The site on this target, a DUF6907 domain-containing protein from Amycolatopsis sp. HUAS 11-8, poses a problem of charge and solvation. Aspartates and glutamates lie among aromatic side chains and polar strands, and a binder that covers them must make up for the water it displaces.

Target sequence: MTNTIGTAAAAQSPAVLEIAPKRRPYWQAAPCPVWCSAEHTDDAAPVDRNHFSTWSAEMPLTLEAPEISHGAAGAVTAEAAVVEVYLVQHHREIEPRVIVGDQGTREFTLTPAEALELARALTIAAKLATPEVAR

The binder is a 121-residue nanobody with this starting sequence: EVQLVESGGGLVQAGGSLRLSCAASGRTRRIQKTGWFRQAPGKERTFVARIYRRGGDTYYADSVKGRFTISRDNAKNTVYLQMNSLKPEDTAIYYCAAGTTLDKPEEYDYWGQGTQVTVSS

Predicted structure:
Amino acid sequence: MTNTIGTAAAAQSPAVLEIAPKRRPYWQAAPCPVWCSAEHTDDAAPVDRNHFSTWSAEMPLTLEAPEISHGAAGAVTAEAAVVEVYLVQHHREIEPRVIVGDQGTREFTLTPAEALELARALTIAAKLATPEVAR
Amino acid sequence: EVQLVESGGGLVQAGGSLRLSCAASGRTRRIQKTGWFRQAPGKERTFVARIYRRGGDTYYADSVKGRFTISRDNAKNTVYLQMNSLKPEDTAIYYCAAGTTLDKPEEYDYWGQGTQVTVSS
């Protein structure tokens, strides 16, 4: 219950928390990956037998339109658009899927190899766009 | 802030069906899970079903498994509860709730106003 006791949210990083083991359903041959936060039950439908990460990377974007919210009394707030990265793996899959999305309706589903290739491509593009004049 | 609005409640005879809707608005991108809860008169509010944004997995209370189905339409920011084979003991106020954390499955940050479901014998 330390997660609910009065500490700052940033001070309780989920990245180092191990999920306490639960009794494994009959269909789950291996223990959960350390990043899994999903509940698992014996009678889960086959499509619901996924691991999904507590961890995610979130990167705010400055060129994308922010999300605008209208609150009580006409209050308006803006939140930066984000790119989010997290993991999902169906229990029958050999490896996890890397999800890259906007926390909305747009997502790319990548293999780990595809994610590494995208990272390399992004690195190349960023270097091309940022001349190294002072080298 | 997130606002949740339930609809679809009503009176139905035992064995009938209803579909509840929970429309979310506001800062909906932070929602990681959406759940349905119910409270019968004089009873504590109890868990019915939840659906996670990551993975889309669904979970049900034992009392509703096989009869109720939770689903989500991301384009409409709406979560549904399809209730089939309704029994008089399903009579309750049904609440939609949204949570922003994944490491505390029982914690929900935003709640709807509730919609009454009454199942007559």

Every structure and binding effect described here is predicted by computation rather than measured. All changes are in the binder, and numbering runs sequentially along each chain instead of following an antibody scheme.

## Variant 1: Asp57Glu

The predicted interaction of the Asp57Glu variant is far weaker than that of the starting design. In CDR2, Asp57 fits against target Asp48, Asn50 and Phe52 and hydrogen-bonds to the side chain and backbone of Asn50, despite the like charge of Asp48. The variant cannot be placed reliably on the target. Glutamate keeps the charge but adds a methylene, which suggests that length matters here.

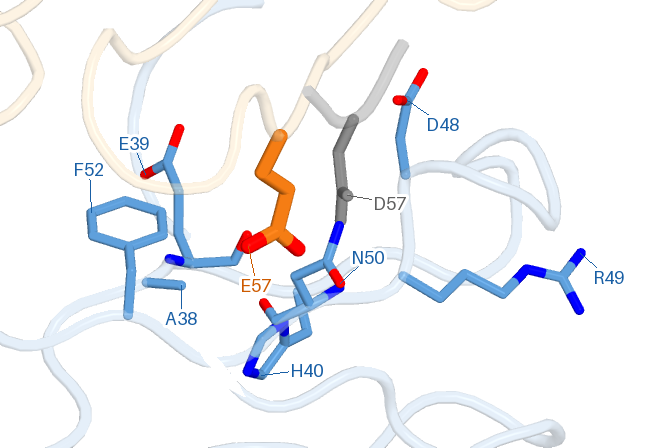
Asp57Glu, with the old side chain gray, the new one orange, and target residues, including Asp48, Asn50 and Phe52, blue. These views use one predicted model apiece and draw its polar contacts as dashes; only those that persist from model to model count as bonds in the text.

## Variant 2: Leu102Ile and Glu106Asp

With Leu102Ile and Glu106Asp, both in CDR3, predicted binding improves. Isoleucine retains leucine's hydrophobic contact with target Phe52, and Asp106 meets target Val16, whereas Glu106 had no stable partner. The binder also shifts, its Arg29 gaining contact with target Val82 and losing a hydrogen bond to the target's Asp102 backbone. The gain cannot be assigned to either change alone, and both are carried forward.

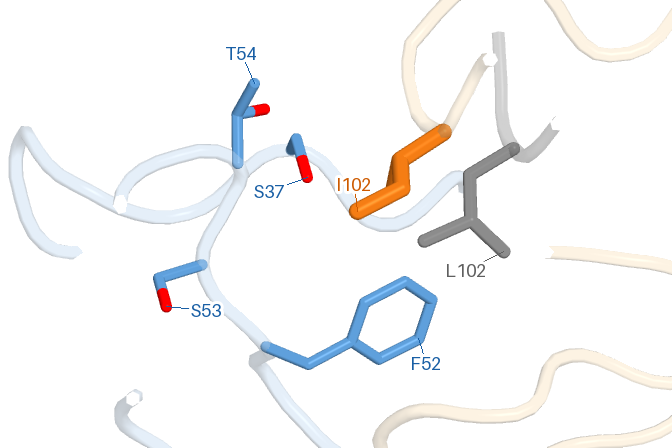
Leu102Ile beside target Ser37, Phe52, Ser53 and Thr54.

## Variant 3: Arg54Thr and Gly55Tyr

Relative to the best design so far, Arg54Thr with Gly55Tyr is computed to bind far worse. Arg54 of CDR2 lies against target Phe52 and Tyr86, forms a salt bridge with Glu84, and hydrogen-bonds to Ser56 and the backbone of Ser53, Thr54 and Trp55. Binder Gly55 only grazes target Asn50, Phe52 and Val88. No dependable binding mode emerges for the variant. Threonine is probably too short to sustain the arginine's network, and tyrosine may also crowd the loop.

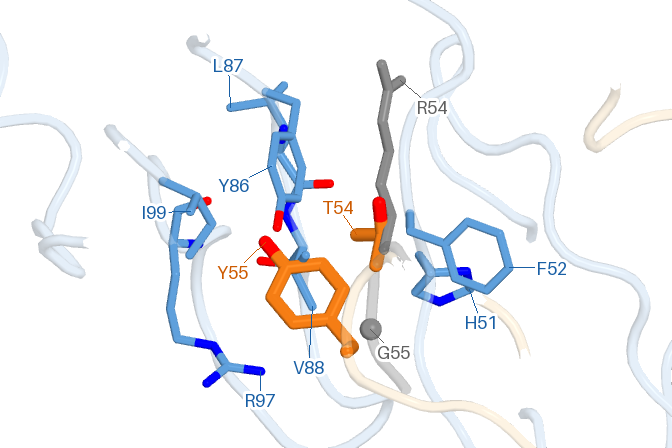
Arg54Thr and Gly55Tyr superimposed on the earlier design's pose, near target Phe52, Tyr86 and Val88.

## Variant 4: Arg30Ser and Thr58Lys

The variant carrying Arg30Ser and Thr58Lys is expected to bind more tightly than the best design so far. In CDR2, Lys58 keeps threonine's backbone hydrogen bond to target Asp48 and replaces its side-chain hydrogen bond with packing and a salt bridge. Arg30 of CDR1, paired with target Glu58 at the start, has by now no persistent contact, and neither does serine. The binder shifts, bringing its Tyr59 against target Thr41. The new charge pair is a plausible but untested cause of the gain, and both changes are kept.

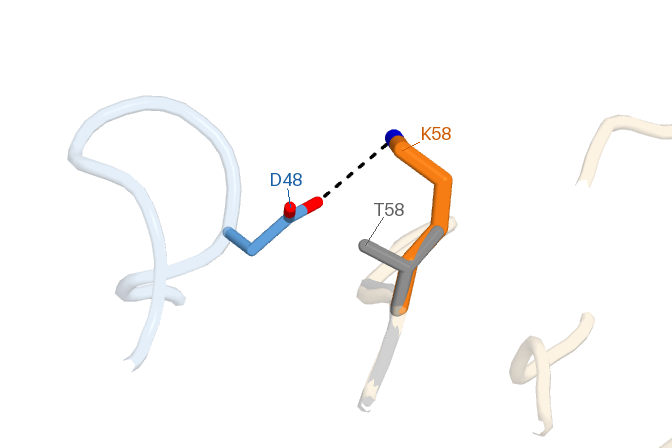
Thr58Lys beside target Asp48.

## Variant 5: Arg50Lys and Asp57Ser

Arg50Lys with Asp57Ser gives weaker predicted binding than the best design so far. Lysine preserves the salt bridge from CDR2 position 50 to target Glu39. Ser57 hydrogen-bonds to target Asn50 and the Asp48 backbone, but loses the Asn50 backbone bond and the packing against Asn50 and Phe52. Binder Ile102 gains contact with target Ser37. Serine may fill its space too poorly to profit from shedding the negative charge, although the lysine could also contribute.

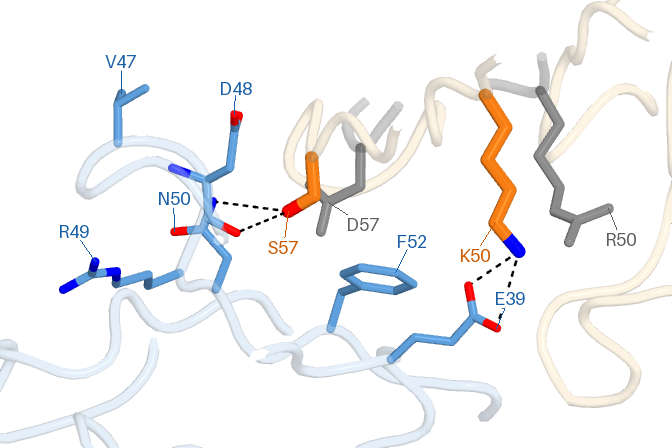
Arg50Lys and Asp57Ser with target Glu39, Asp48, Asn50 and Phe52.

## Variant 6: Gly26Arg and Arg50His

With Gly26Arg and Arg50His, the modelled interaction is far weaker than in the best design so far. CDR1 position 26 trades a backbone hydrogen bond to target Ser69 for a salt bridge with Glu79. Binder Arg27 stops packing against Glu79 and bonds to the target's Asp102 backbone, while binder Asp103 meets target Ser37. His50 loses the salt bridge to target Glu39, and binder Tyr52 also lets go of that residue. Histidine is shorter than arginine and mostly neutral, so leaving Glu39 unpaired may outweigh the new contacts.

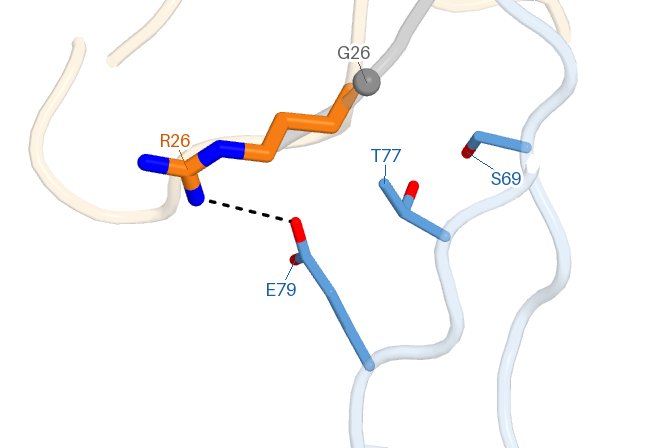
Gly26Arg near target Ser69, Thr77 and Glu79.

## Variant 7: Arg53Asn and Pro105Tyr

Under Arg53Asn and Pro105Tyr, predicted binding is far worse. Arg53 of CDR2 forms a salt bridge with target Glu84, and Pro105 of CDR3 rests against target Glu39. With both replaced, the binder's placement becomes uncertain. Loss of the charge, a bulky ring in place of compact proline, or both could be responsible.

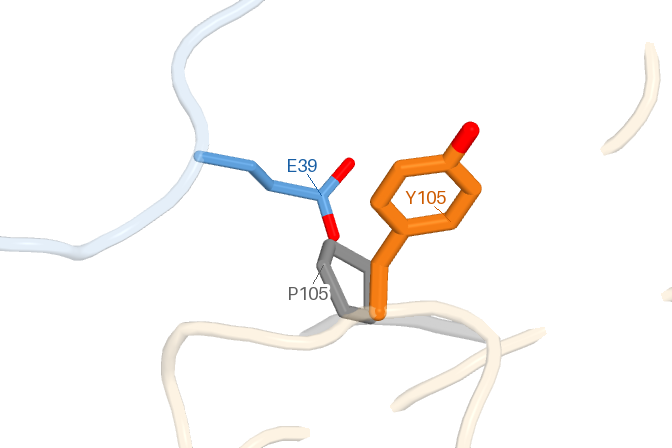
Pro105Tyr superimposed on the earlier design's pose, beside target Glu39.

## Variant 8: Arg53Ile

The Arg53Ile variant is expected to bind far less tightly than the best design so far. It yields no credible complex, showing that a change at position 53 alone can disrupt the modelled interface. Isoleucine, like asparagine, offers no positive charge to target Glu84, which is the likely explanation.

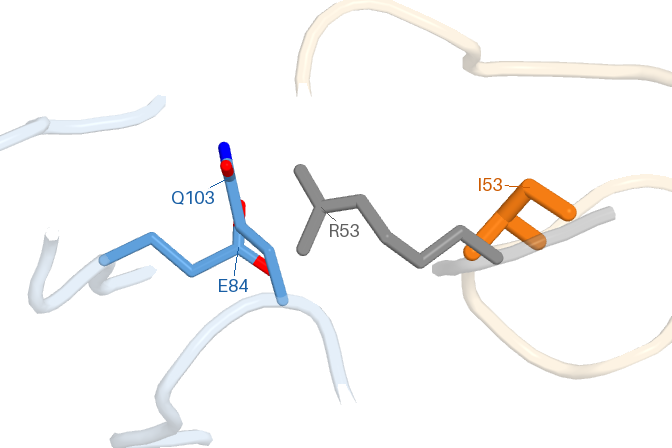
Arg53Ile near target Glu84 and Gln103.

## Variant 9: Ile102Glu

Against the best design so far, Ile102Glu is computed to bind far worse. Ile102 now contacts target Ala38, Phe52 and Thr54. Glutamate retains only Phe52, and binder Arg54 loses its hydrogen bond to the target's Trp55 backbone. A carboxylate is probably costly to bury against an aromatic ring on an already acidic surface.

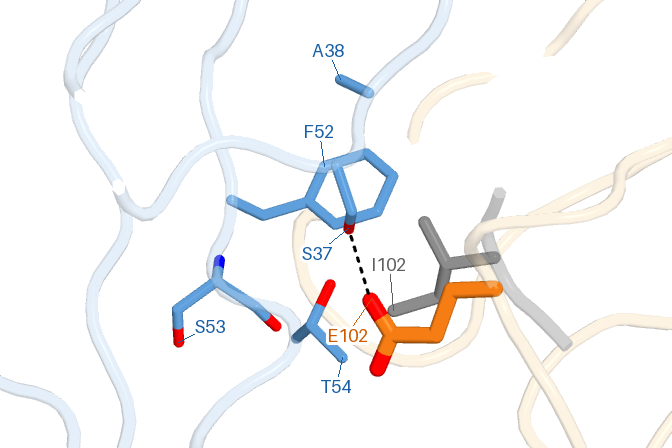
Ile102Glu beside target Ala38, Phe52 and Thr54.

## Variant 10: Tyr52Asp and Arg54Gly

Tyr52Asp with Arg54Gly gives much weaker predicted binding than the best design so far. Tyr52 of CDR2 hydrogen-bonds to target Glu39 and lies against both Glu39 and Phe52. The variant has no well-defined position on the target. Aspartate would put like charge near Glu39, and glycine removes the whole Arg54 side chain, so either could account for the loss.

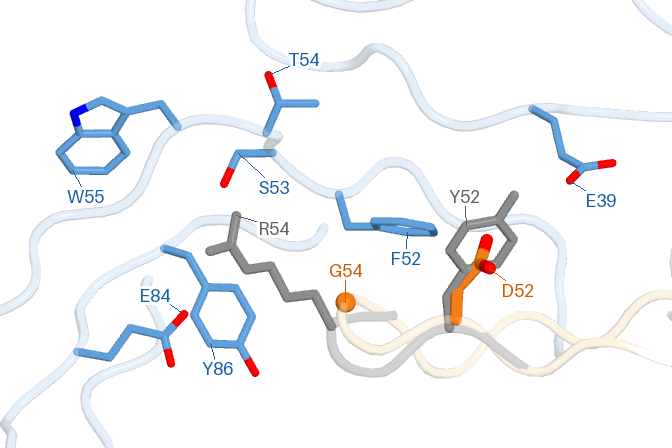
Tyr52Asp and Arg54Gly superimposed on the earlier design's pose, with target Glu39, Phe52, Glu84 and Tyr86.

## Variant 11: Gly56Asp

The Gly56Asp variant keeps roughly the predicted strength of the best design so far. Glycine and aspartate at this CDR2 position both merely brush target Asp48, so the added charge is presumably too peripheral to matter. The change is not carried forward.

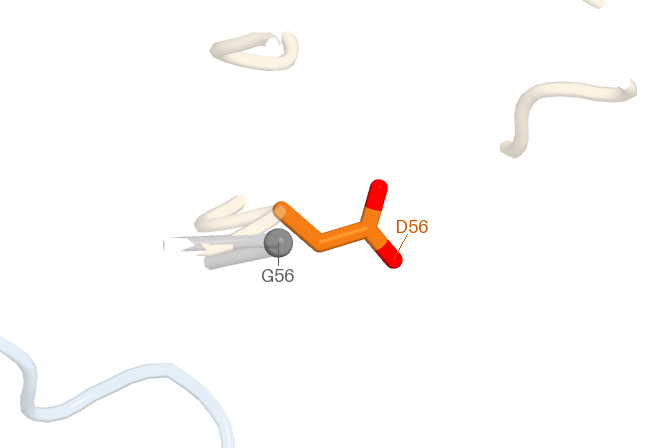
Gly56Asp, with no target residue near enough to be drawn.

## Variant 12: Arg54His

Under Arg54His, computed binding is far worse, and no reliable bound arrangement is found. This change isolates position 54. Histidine can stack and form hydrogen bonds, but apparently lacks the reach and charge to engage target Glu84 and the Ser53 to Ser56 loop together.

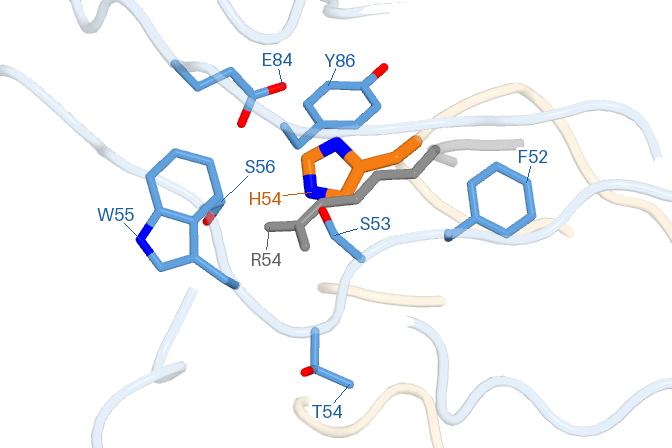
Arg54His with target Phe52 through Ser56, Glu84 and Tyr86.

## Variant 13: Thr28Ile and Asp57Arg

Compared with the best design so far, Thr28Ile with Asp57Arg is predicted to bind far worse. Thr28 of CDR1 makes only glancing contact with target Glu79, whereas Asp57 sits closely among target Asp48, Asn50 and Phe52. The variant cannot be positioned with confidence. Arginine would complement Asp48 in charge but may be too long, as glutamate seems to be; an effect of Ile28 is not excluded.

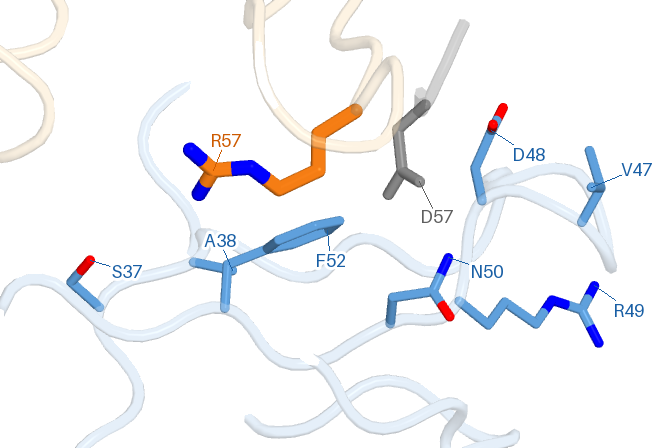
Asp57Arg near target Asp48, Asn50 and Phe52.

## Variant 14: Arg54His and Ile102Asn

The variant combining Arg54His and Ile102Asn is expected to bind far less tightly than the best design so far. Its binding mode is unresolved. Asparagine puts a polar group where isoleucine meets target Ala38, Phe52 and Thr54, but Arg54His alone causes a large loss, so the asparagine's effect cannot be judged.

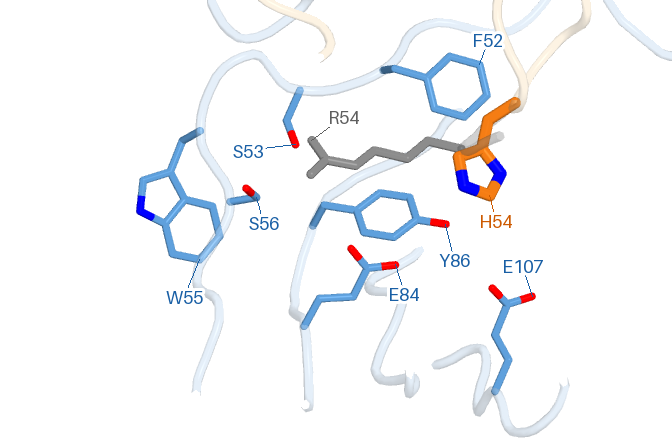
Arg54His among target Phe52, Trp55, Ser56, Glu84 and Tyr86.

## Variant 15: Asp57Asn

Asp57Asn gives stronger predicted binding than the best design so far. Asparagine keeps the hydrogen bonds to target Asn50 and the packing against Asp48 and Phe52, and adds a bond to the Asp48 backbone. The backbone of binder Gly55 now bonds to Asn50, and binder Arg29 lies against target Glu67. Binder Tyr52 and Tyr59 lose their contacts with target Glu39 and Thr41, respectively. The amide probably preserves aspartate's fit while removing repulsion and supplying a hydrogen-bond donor. The change is kept.

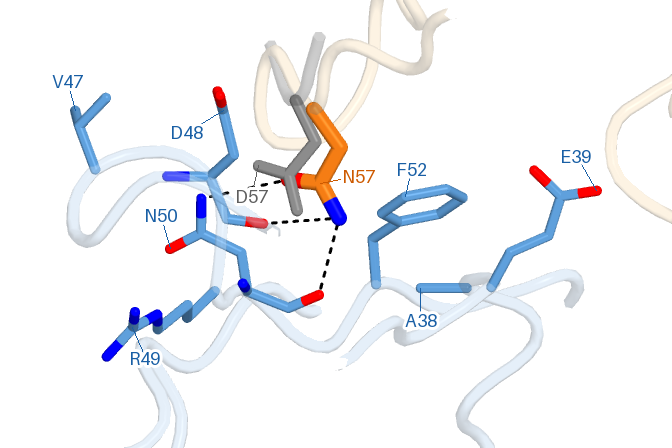
Asp57Asn with target Glu39, Asp48, Asn50 and Phe52.

## The resulting design

The best design overall carries Arg30Ser, Asp57Asn, Thr58Lys, Leu102Ile and Glu106Asp. It is predicted to bind far better than the starting design, with moderate confidence in the modelled interface.

Final sequence: EVQLVESGGGLVQAGGSLRLSCAASGRTRSIQKTGWFRQAPGKERTFVARIYRRGGNKYYADSVKGRFTISRDNAKNTVYLQMNSLKPEDTAIYYCAAGTTIDKPDEYDYWGQGTQVTVSS

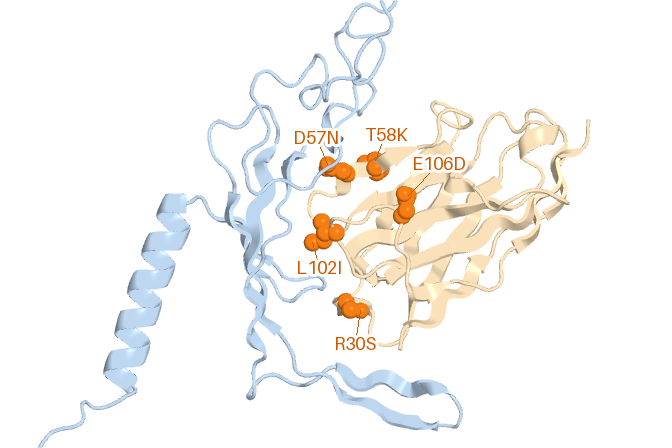
The final complex, with the target pale blue, the binder pale orange, and side chains that differ from the start as orange spheres.

The predictions favor an interface carried by CDR2, with long cationic side chains placed at the target's carboxylates: Arg53 and Arg54 at Glu84, Arg50 at Glu39, and Lys58 at Asp48. The evidence is firmest for Arg53 and Arg54, each tested alone. Around target Phe52, they favor hydrophobic contact, supplied by binder Ile102 and Tyr52, and a neutral residue of aspartate's size at position 57, where asparagine does best among those tried. They argue against shorter, uncharged replacements for Arg53 and Arg54, longer side chains at position 57, and a carboxylate at position 102.